The starting design is a nanobody modelled against a four helix bundle protein from Bacteroidota, with all three of its binding loops, the CDRs, resting on the target's helices and neighbouring loops.

Target sequence: MVTIKNFEDLAIWRMSREIVNQFYRDFRKCRDFGFRDQATRAGISIMNNISEGFCRGSDAEFRQFLDISKGSAGEVKNMYYIAEDQEYISGSEALLRRNKLQQLINSLSKFIKYLKSNNR

Starting nanobody: QVQLVESGGGLVQAGGSLRLSCAASGFTEPPLLEAWYRQAPGKEREWVAAIQVISGRTKYADSVKGRFTISRDNAKNTVYLQMNSLKPEDTAVYYCYVLQLDEYWGQGTQVTVSA

Here is the predicted structure of the unmutated complex.
Amino acid sequence: MVTIKNFEDLAIWRMSREIVNQFYRDFRKCRDFGFRDQATRAGISIMNNISEGFCRGSDAEFRQFLDISKGSAGEVKNMYYIAEDQEYISGSEALLRRNKLQQLINSLSKFIKYLKSNNR
Amino acid sequence: QVQLVESGGGLVQAGGSLRLSCAASGFTEPPLLEAWYRQAPGKEREWVAAIQVISGRTKYADSVKGRFTISRDNAKNTVYLQMNSLKPEDTAVYYCYVLQLDEYWGQGTQVTVSA
């Protein structure tokens, strides 16, 4: 039988991994080091908080870490507006990246809503 | 295409039991959450029970705790709702719900509990 037990099995984690990999490719040659450093911390935070929240083992803690991940996803989405305006990436690529971030934000929001539920 | 097929509804006397099933097909990855909702005539759809697919953790609405049990068969991608000690106020259309990245709903199965 398939064992579905680890944070690597989470669709939100797999999507965050894709986002982080694309982020590193998008900004590898970017010379705006302040932007790149700030965006890198936010991008890694998306993925790290999903895995850490899962490993804590309770719904309350998982929800708290997913809230942080969602905030970091919003930050990265915002930085793709900055990257577009400064022409660090093309407008069409920036749009694709923001749409993927929005999909992740939406999925996190729905799951967080469930984890907040007090219907005990 | 993703499909959710509910079964197991019907008419039962108060104090009786029913087992609902929801067979899921078309998913390429495990969902995050599977749940049952219900909607009685003239009322809003309400959450009943849920299971987190990866962790196995479950939650129940207060109105059904101790009487209903949610479970899943990972091999069959099927989620179950065992309903015991049924009451007339449990009468509703029961809907299967799945969250992967997007939300998916079944078409519903009627449960009617007679006094």

Residues are numbered sequentially along each chain, without an antibody numbering scheme. In CDR1, Glu29 forms a salt bridge with target Arg14, while Leu32 and Leu33 lie against target Phe111 and Tyr114, respectively. CDR2 sets Ile54 in a largely hydrophobic patch and points Gln52 and Arg57 at target Asp59. In CDR3, Leu99 and Glu103 meet target Lys110, and Leu101 covers target Ala11 and Met15.

All structures and binding outcomes here are computational estimates, and none has been measured. Each candidate makes replacements in the parent sequence, meaning the best nanobody so far.

## Candidate 1: positions 58 and 103

What happens on changing Thr58 to Leu in CDR2 and Glu103 to Asp in CDR3? Computed binding goes up, and this becomes the parent sequence. Glu103 rests against target Lys110, and the shorter Asp keeps that contact while pairing with its positive charge. Thr58 only grazes target Tyr114, and Leu finds no lasting partner. The salt bridge is the visible gain, but either replacement could be responsible.

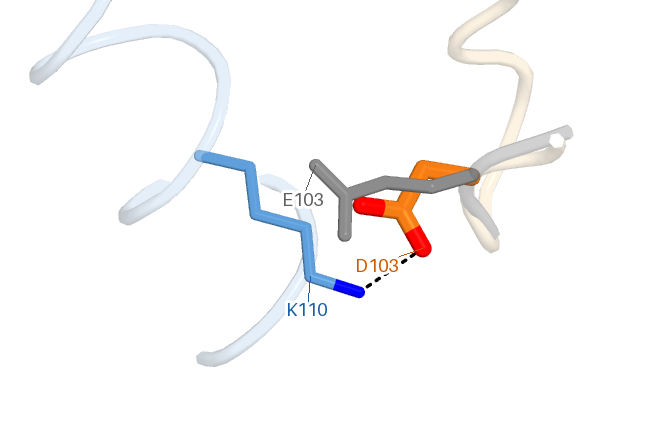
Glu103 to Asp beside target Lys110, with the old side chain in gray, the new one in orange and the target in blue. Each close-up shows one of several predicted models, with close polar atoms joined by dashes; a bond that most other predictions lack is treated as absent in the text.

## Candidate 2: positions 50 and 52

How does CDR2 respond to two shorter residues, Ala50 to Gly and Gln52 to Asn? The pair is predicted to stabilize the complex, and both are carried forward. Gly50 trades alanine's packing against target Tyr114 for a backbone hydrogen bond. Asn52 keeps the hydrogen bond to target Asp59 but draws back from Phe111 and Tyr114. The nanobody shifts, bringing its Ile54 onto target Phe62, so less bulk here may let the loop settle better.

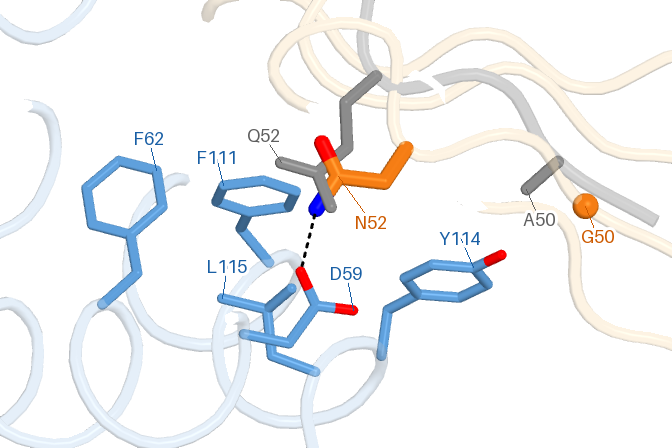
Gln52 to Asn and Ala50 to Gly, with target Asp59, Phe62, Phe111, Tyr114 and Leu115.

## Candidate 3: positions 33 and 55

What about two aromatic rings, Leu33 to Phe in CDR1 and Ser55 to Tyr in CDR2? This candidate scores below the parent sequence and is set aside. Phe33 reaches beyond target Tyr114 to Phe111 and Leu115, and Tyr55, replacing a scarcely engaged serine, hydrogen bonds to the backbone of target Phe54. However, the pose moves, and binder Trp47 and Gly50 lose their hold on Tyr114. The new contacts may cost more than they return.

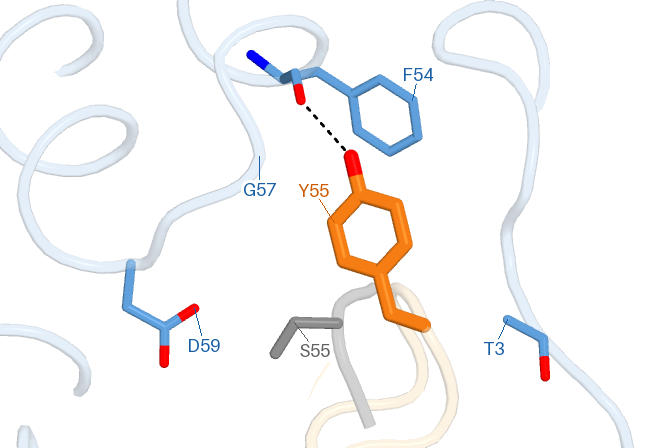
Ser55 to Tyr, with target Thr3, Phe54, Gly57 and Asp59.

## Candidate 4: positions 29 and 54

Which way do Glu29 to Leu in CDR1 and Ile54 to Val in CDR2 move the design? Computed binding goes up, and both join the parent sequence. Leu29 gives up the salt bridge to target Arg14 but lies against it and Ala11. Val54 keeps target Phe54, Phe62 and Phe111, sheds packing against Ile4 and Leu10, and gains a hydrogen bond between its backbone and that of Ile4. Valine may fit this aromatic cluster more comfortably, though its share is not isolated.

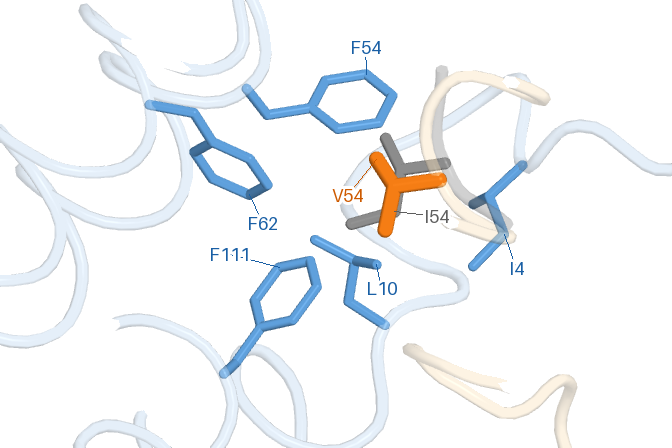
Ile54 to Val among target Ile4, Leu10, Phe54, Phe62 and Phe111.

## Candidate 5: positions 33 and 103

What follows from Leu33 to Ile together with Asp103 to Gly? Computed binding goes down, so neither is kept. Ile33 adds target Phe111 to the existing Tyr114 contact, while binder Asn52, which touches Phe111 in the parent sequence, loses it. Glycine has no side chain to pair with target Lys110, and that missing salt bridge is a plausible cost.

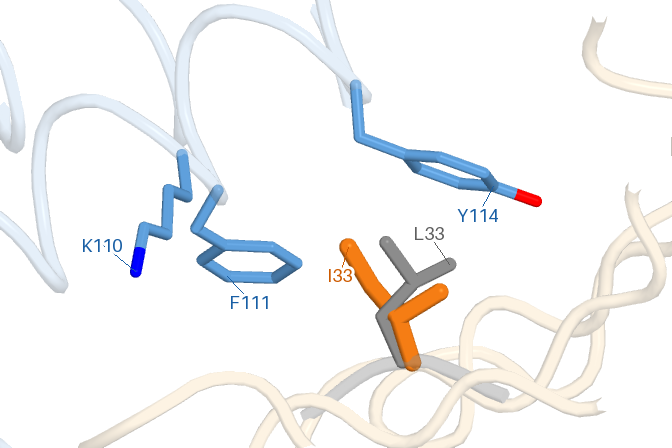
Leu33 to Ile, with target Lys110, Phe111 and Tyr114.

## Candidate 6: positions 50 and 101

How do Gly50 to Ser in CDR2 and Leu101 to Arg in CDR3 fare? They score far below the parent sequence, which stays. Arg101 reaches target Glu18 for a salt bridge and still meets Met15, but loses leucine's contacts with Ala11 and Ile12 and its backbone hydrogen bond to Ser107. Ser50 hydrogen bonds to target Tyr114, which Gly50 by now only brushes, yet binder Trp47 leaves that ring and Asn52 loses its bond to target Asp59. The new polar links seem a poor exchange.

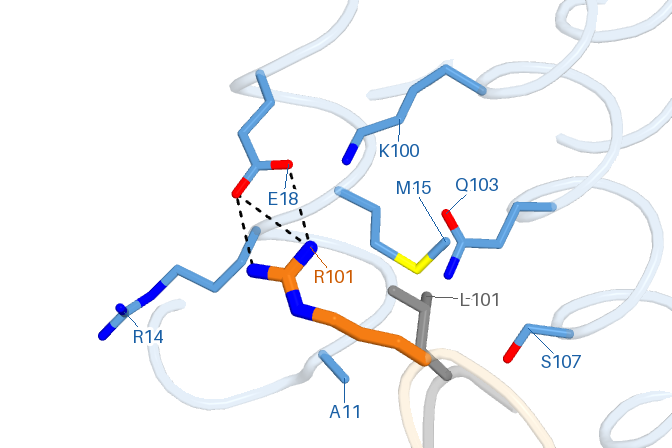
Leu101 to Arg, with target residues including Ala11, Met15, Glu18 and Ser107.

## Candidate 7: positions 56 and 101

What if Gly56 to Arg in CDR2 accompanies Leu101 to Gly? The pair is predicted to destabilize the complex and is dropped. Position 56 hardly engages the target with either residue. Gly101 preserves the backbone hydrogen bond to target Ser107 but leaves Ala11, Ile12 and Met15, suggesting that leucine's nonpolar side chain matters on this patch.

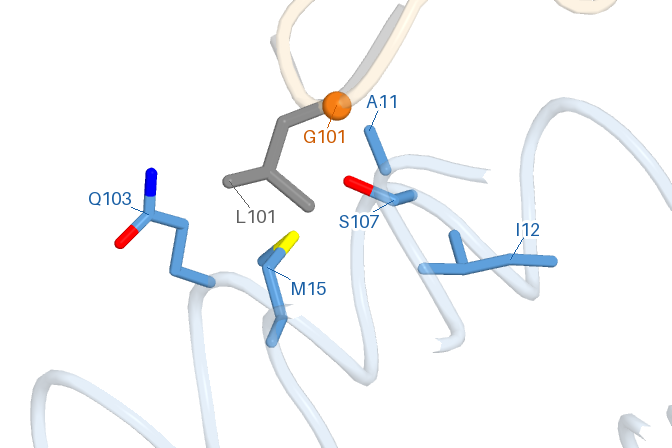
Leu101 to Gly, with target Ala11, Ile12, Met15, Gln103 and Ser107.

## Candidate 8: positions 32 and 99

What is the effect of Leu32 to Val in CDR1 and Leu99 to Lys in CDR3? Computed binding goes down sharply, and the parent sequence stands. There, Leu32 touches target Ile12 and Phe111, and Leu99 touches Lys110 and Phe111. The candidate cannot be placed reliably, so its contacts are unknown. Valine may fall short of the hydrophobic surface, and lysine may be repelled by Lys110.

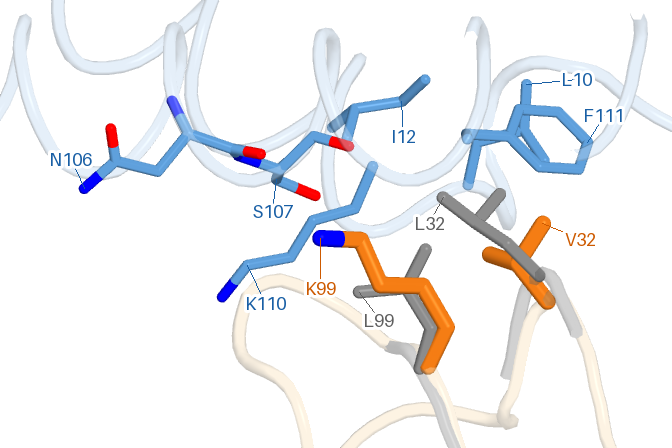
Leu99 to Lys and Leu32 to Val laid onto the parent sequence's pose, with target residues including Ile12, Lys110 and Phe111.

## Candidate 9: positions 52 and 103

Where do Asn52 to Ser and Asp103 to Glu leave the design? It scores below the parent sequence and is not retained. Ser52 loses asparagine's hydrogen bond to target Asp59 and its packing against Phe111, probably for lack of reach. Glu103 forms the salt bridge to target Lys110 in this model, so the visible loss is at position 52, although both replacements may contribute.

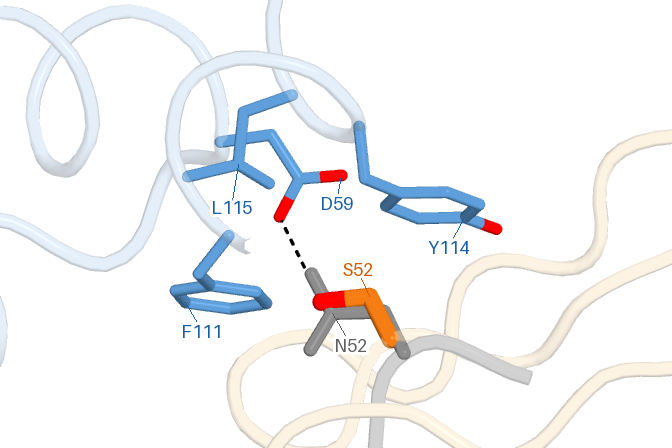
Asn52 to Ser, with target Asp59, Phe111, Tyr114 and Leu115.

## Candidate 10: positions 50 and 99

How does the interface take the added bulk of Gly50 to Val and Leu99 to Tyr? It is predicted to destabilize the complex greatly, and both are discarded. Val50 presses against target Tyr114 while binder Trp47 loses that ring, as happens with Ser50, which hints at crowding. Tyr99 keeps target Lys110 and hydrogen bonds to the backbone of Ser107, but gives up leucine's hydrophobic contact with Phe111.

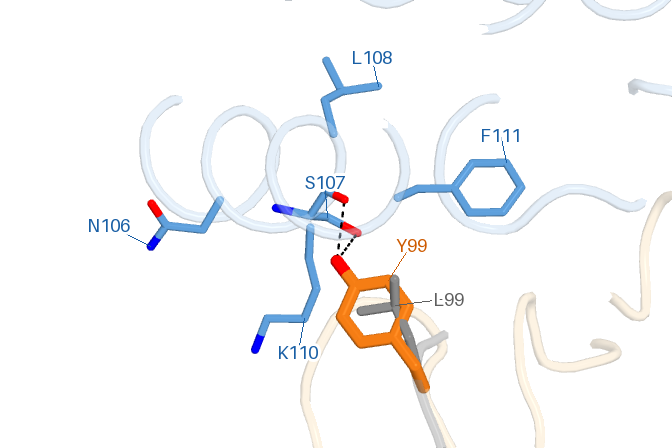
Leu99 to Tyr, with target residues including Ser107, Lys110 and Phe111.

## Candidate 11: positions 33 and 58

What comes of Leu33 to Gln with Leu58 to Phe? Computed binding goes down, leaving the parent sequence in place. Gln33 lies against target Tyr114 just as leucine does, and position 58 remains at the fringe of the interface. The contacts do not explain the drop, though a polar amide may suit the ring less well.

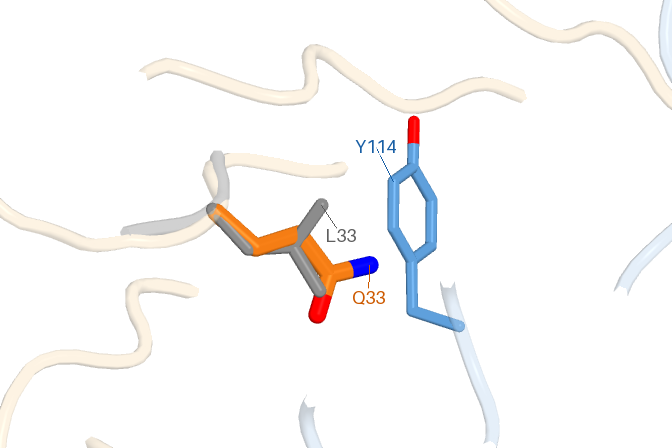
Leu33 to Gln beside target Tyr114.

## Candidate 12: positions 54 and 103

How do Val54 to His and Asp103 to Glu compare with the parent sequence? They score below it and are left behind. His54 still meets target Phe54 and Phe62 but loses Phe111 and the backbone hydrogen bond with Ile4. Glu103 retains the salt bridge to target Lys110. A larger, more polar ring may sit poorly among the phenylalanines.

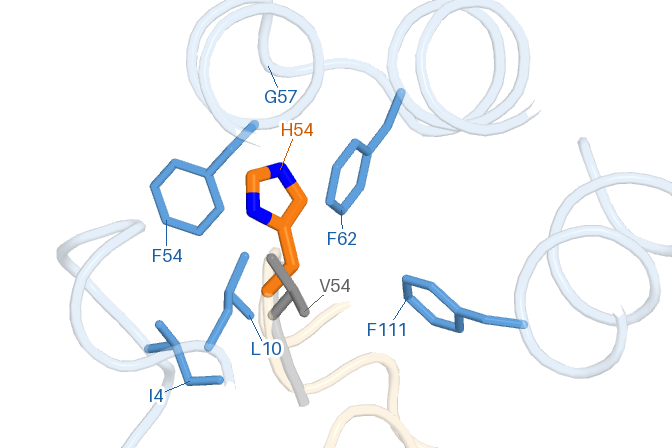
Val54 to His, with target residues including Ile4, Phe54, Phe62 and Phe111.

## Candidate 13: positions 32 and 57

What do Leu32 to Phe in CDR1 and Arg57 to Glu in CDR2 bring? Computed binding goes down, and neither is adopted. Phe32 keeps target Ile12 and Phe111 and adds Leu10 and Ala11. Glu57 loses arginine's hydrogen bond to the backbone of target Gly57 and puts a negative charge beside Asp59, in place of a salt bridge. That repulsion could mask any benefit from the ring.

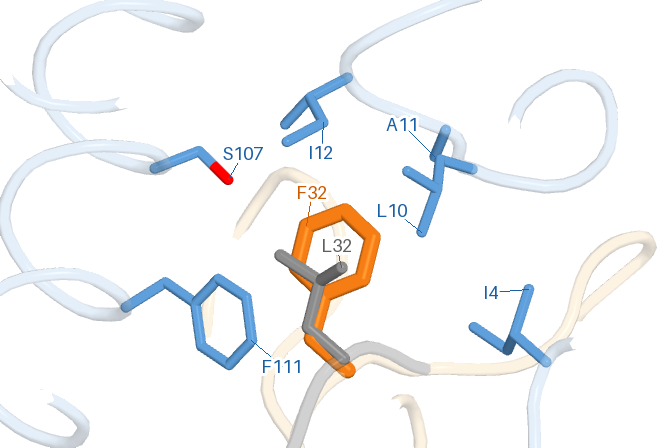
Leu32 to Phe, with target residues including Leu10, Ala11, Ile12 and Phe111.

## Candidate 14: positions 53 and 103

Do Val53 to Ile in CDR2 and Asp103 to Asn make a difference? They are predicted to destabilize the complex and are not kept. Ile53 reproduces valine's packing and backbone hydrogen bond with target Ile4. Asn103 resembles aspartate in shape but lacks its charge and nearly lets go of target Lys110, the likelier cost. Binder Leu101 also loses its backbone bond to target Ser107.

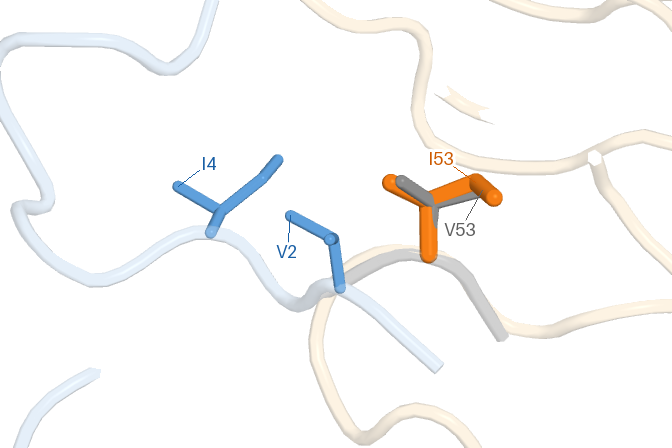
Val53 to Ile beside target Val2 and Ile4.

## Candidate 15: positions 58 and 103

What happens with Leu58 to Trp and Asp103 to Phe? The candidate scores far below the parent sequence and is dropped. Trp58, like leucine, finds no firm partner. Phe103 leans on target Lys110 but cannot pair with its charge. The pose also shifts, breaking the salt bridge between binder Arg57 and target Asp59, so the damage appears to spread across the interface.

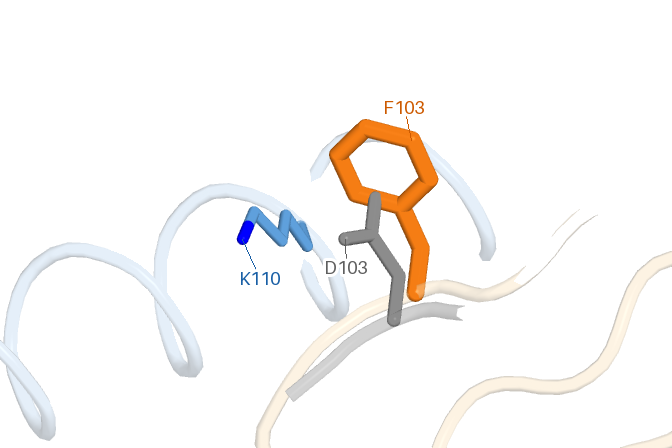
Asp103 to Phe beside target Lys110.

## Candidate 16: positions 33 and 103

How does Leu33 to Tyr combine with Asp103 to Gly? Computed binding goes down steeply, and the parent sequence is unchanged. Tyr33 keeps target Tyr114 and extends to Arg120, hydrogen bonding to its backbone, but binder Trp47 loses Tyr114. Gly103 again forfeits the salt bridge to target Lys110. The fall is larger than with Ile33 and the same glycine, suggesting that tyrosine is the poorer fit.

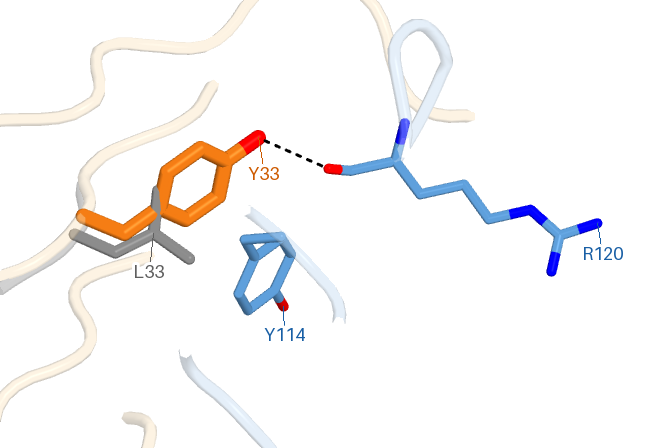
Leu33 to Tyr, with target Tyr114 and Arg120.

## Candidate 17: positions 29 and 51

What results from Leu29 to Gln in CDR1 and Ile51 to Tyr in CDR2? Computed binding stays about level, and the parent sequence is retained. Gln29 keeps target Ala11 and swaps packing against Arg14 for a hydrogen bond. Tyr51 keeps target Met1 and adds a hydrogen bond to the backbone of Val2. These positions may be tolerant, or the two effects may cancel.

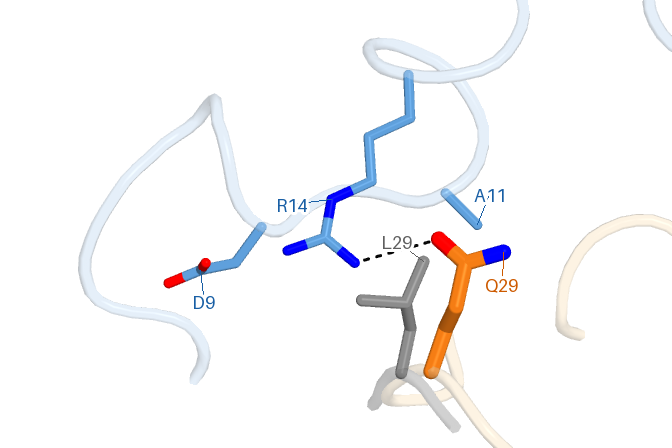
Leu29 to Gln, with target Asp9, Ala11 and Arg14.

## Candidate 18: positions 29 and 54

What about two isoleucines, Leu29 to Ile and Val54 to Ile? This candidate scores below the parent sequence and is set aside. Ile29 meets target Ala11 and Arg14 as leucine does, while Ile54 keeps all of valine's contacts, including the backbone bond, and adds target Leu10. Nothing in these contacts accounts for the decline, though side-chain shape may play a part.

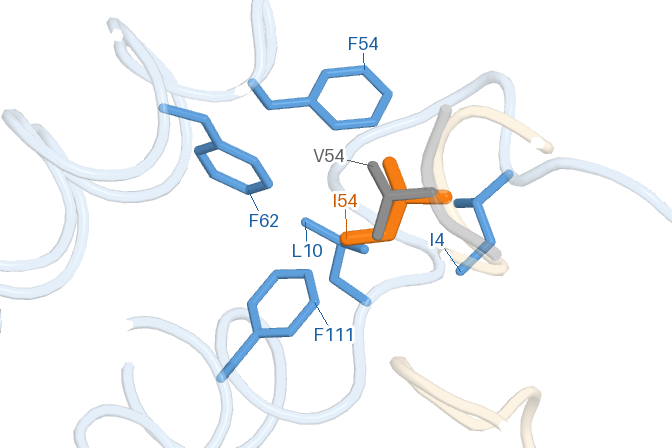
Val54 to Ile among target Ile4, Leu10, Phe54, Phe62 and Phe111.

## Candidate 19: positions 55 and 103

How does the design respond to Ser55 to Asp with Asp103 to Glu? The replacements are predicted to destabilize the complex, and neither is carried forward. Where serine only skims target Asp59, Asp55 brings a like charge close, and binder Asn52 loses its hydrogen bond there. Glu103 still pairs with target Lys110, making repulsion a reasonable, though unproven, explanation.

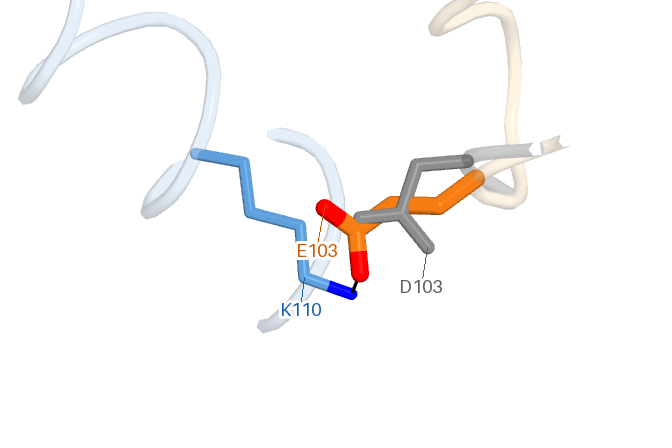
Asp103 to Glu beside target Lys110.

## The resulting design

The best design is candidate 4, whose modelled interface is confident and whose computed binding is far above that of the start. It carries Glu29 to Leu, Ala50 to Gly, Gln52 to Asn, Ile54 to Val, Thr58 to Leu and Glu103 to Asp.

Final nanobody: QVQLVESGGGLVQAGGSLRLSCAASGFTLPPLLEAWYRQAPGKEREWVAGINVVSGRLKYADSVKGRFTISRDNAKNTVYLQMNSLKPEDTAVYYCYVLQLDDYWGQGTQVTVSA

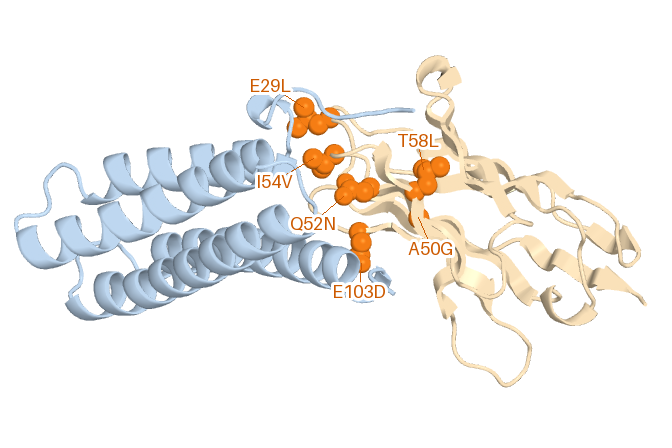
The whole final complex, with the target in pale blue, the binder in pale orange and side chains that differ from the start as orange spheres.

## What this target wants

Because replacements come in pairs, preferences at single positions are inferences. The predictions favor a hydrophobic core of moderately sized side chains: binder Leu32 and Leu99 against target Phe111, Leu33 and framework Trp47 against target Tyr114, and Leu101 over target Ala11, Ile12 and Met15. They also favor a compact CDR2, with Gly50 leaving room near target Tyr114 and Val54 fitting among the target's phenylalanines, while the backbones of binder positions 53 and 54 pair with target Ile4.

Around that core, they favor complementary polar groups: binder Asn52 and Arg57 facing target Asp59, and an acid at binder position 103, preferably Asp, facing target Lys110. Binder positions 29 and 51 may allow variety, and position 58 makes little direct contact.

The predictions argue against acids at binder positions 55 and 57, removing the charge at 103, aromatic rings at 33, larger residues at 50 and 54, and trading the core leucines for small or polar residues, even when the trade brings a new hydrogen bond or salt bridge.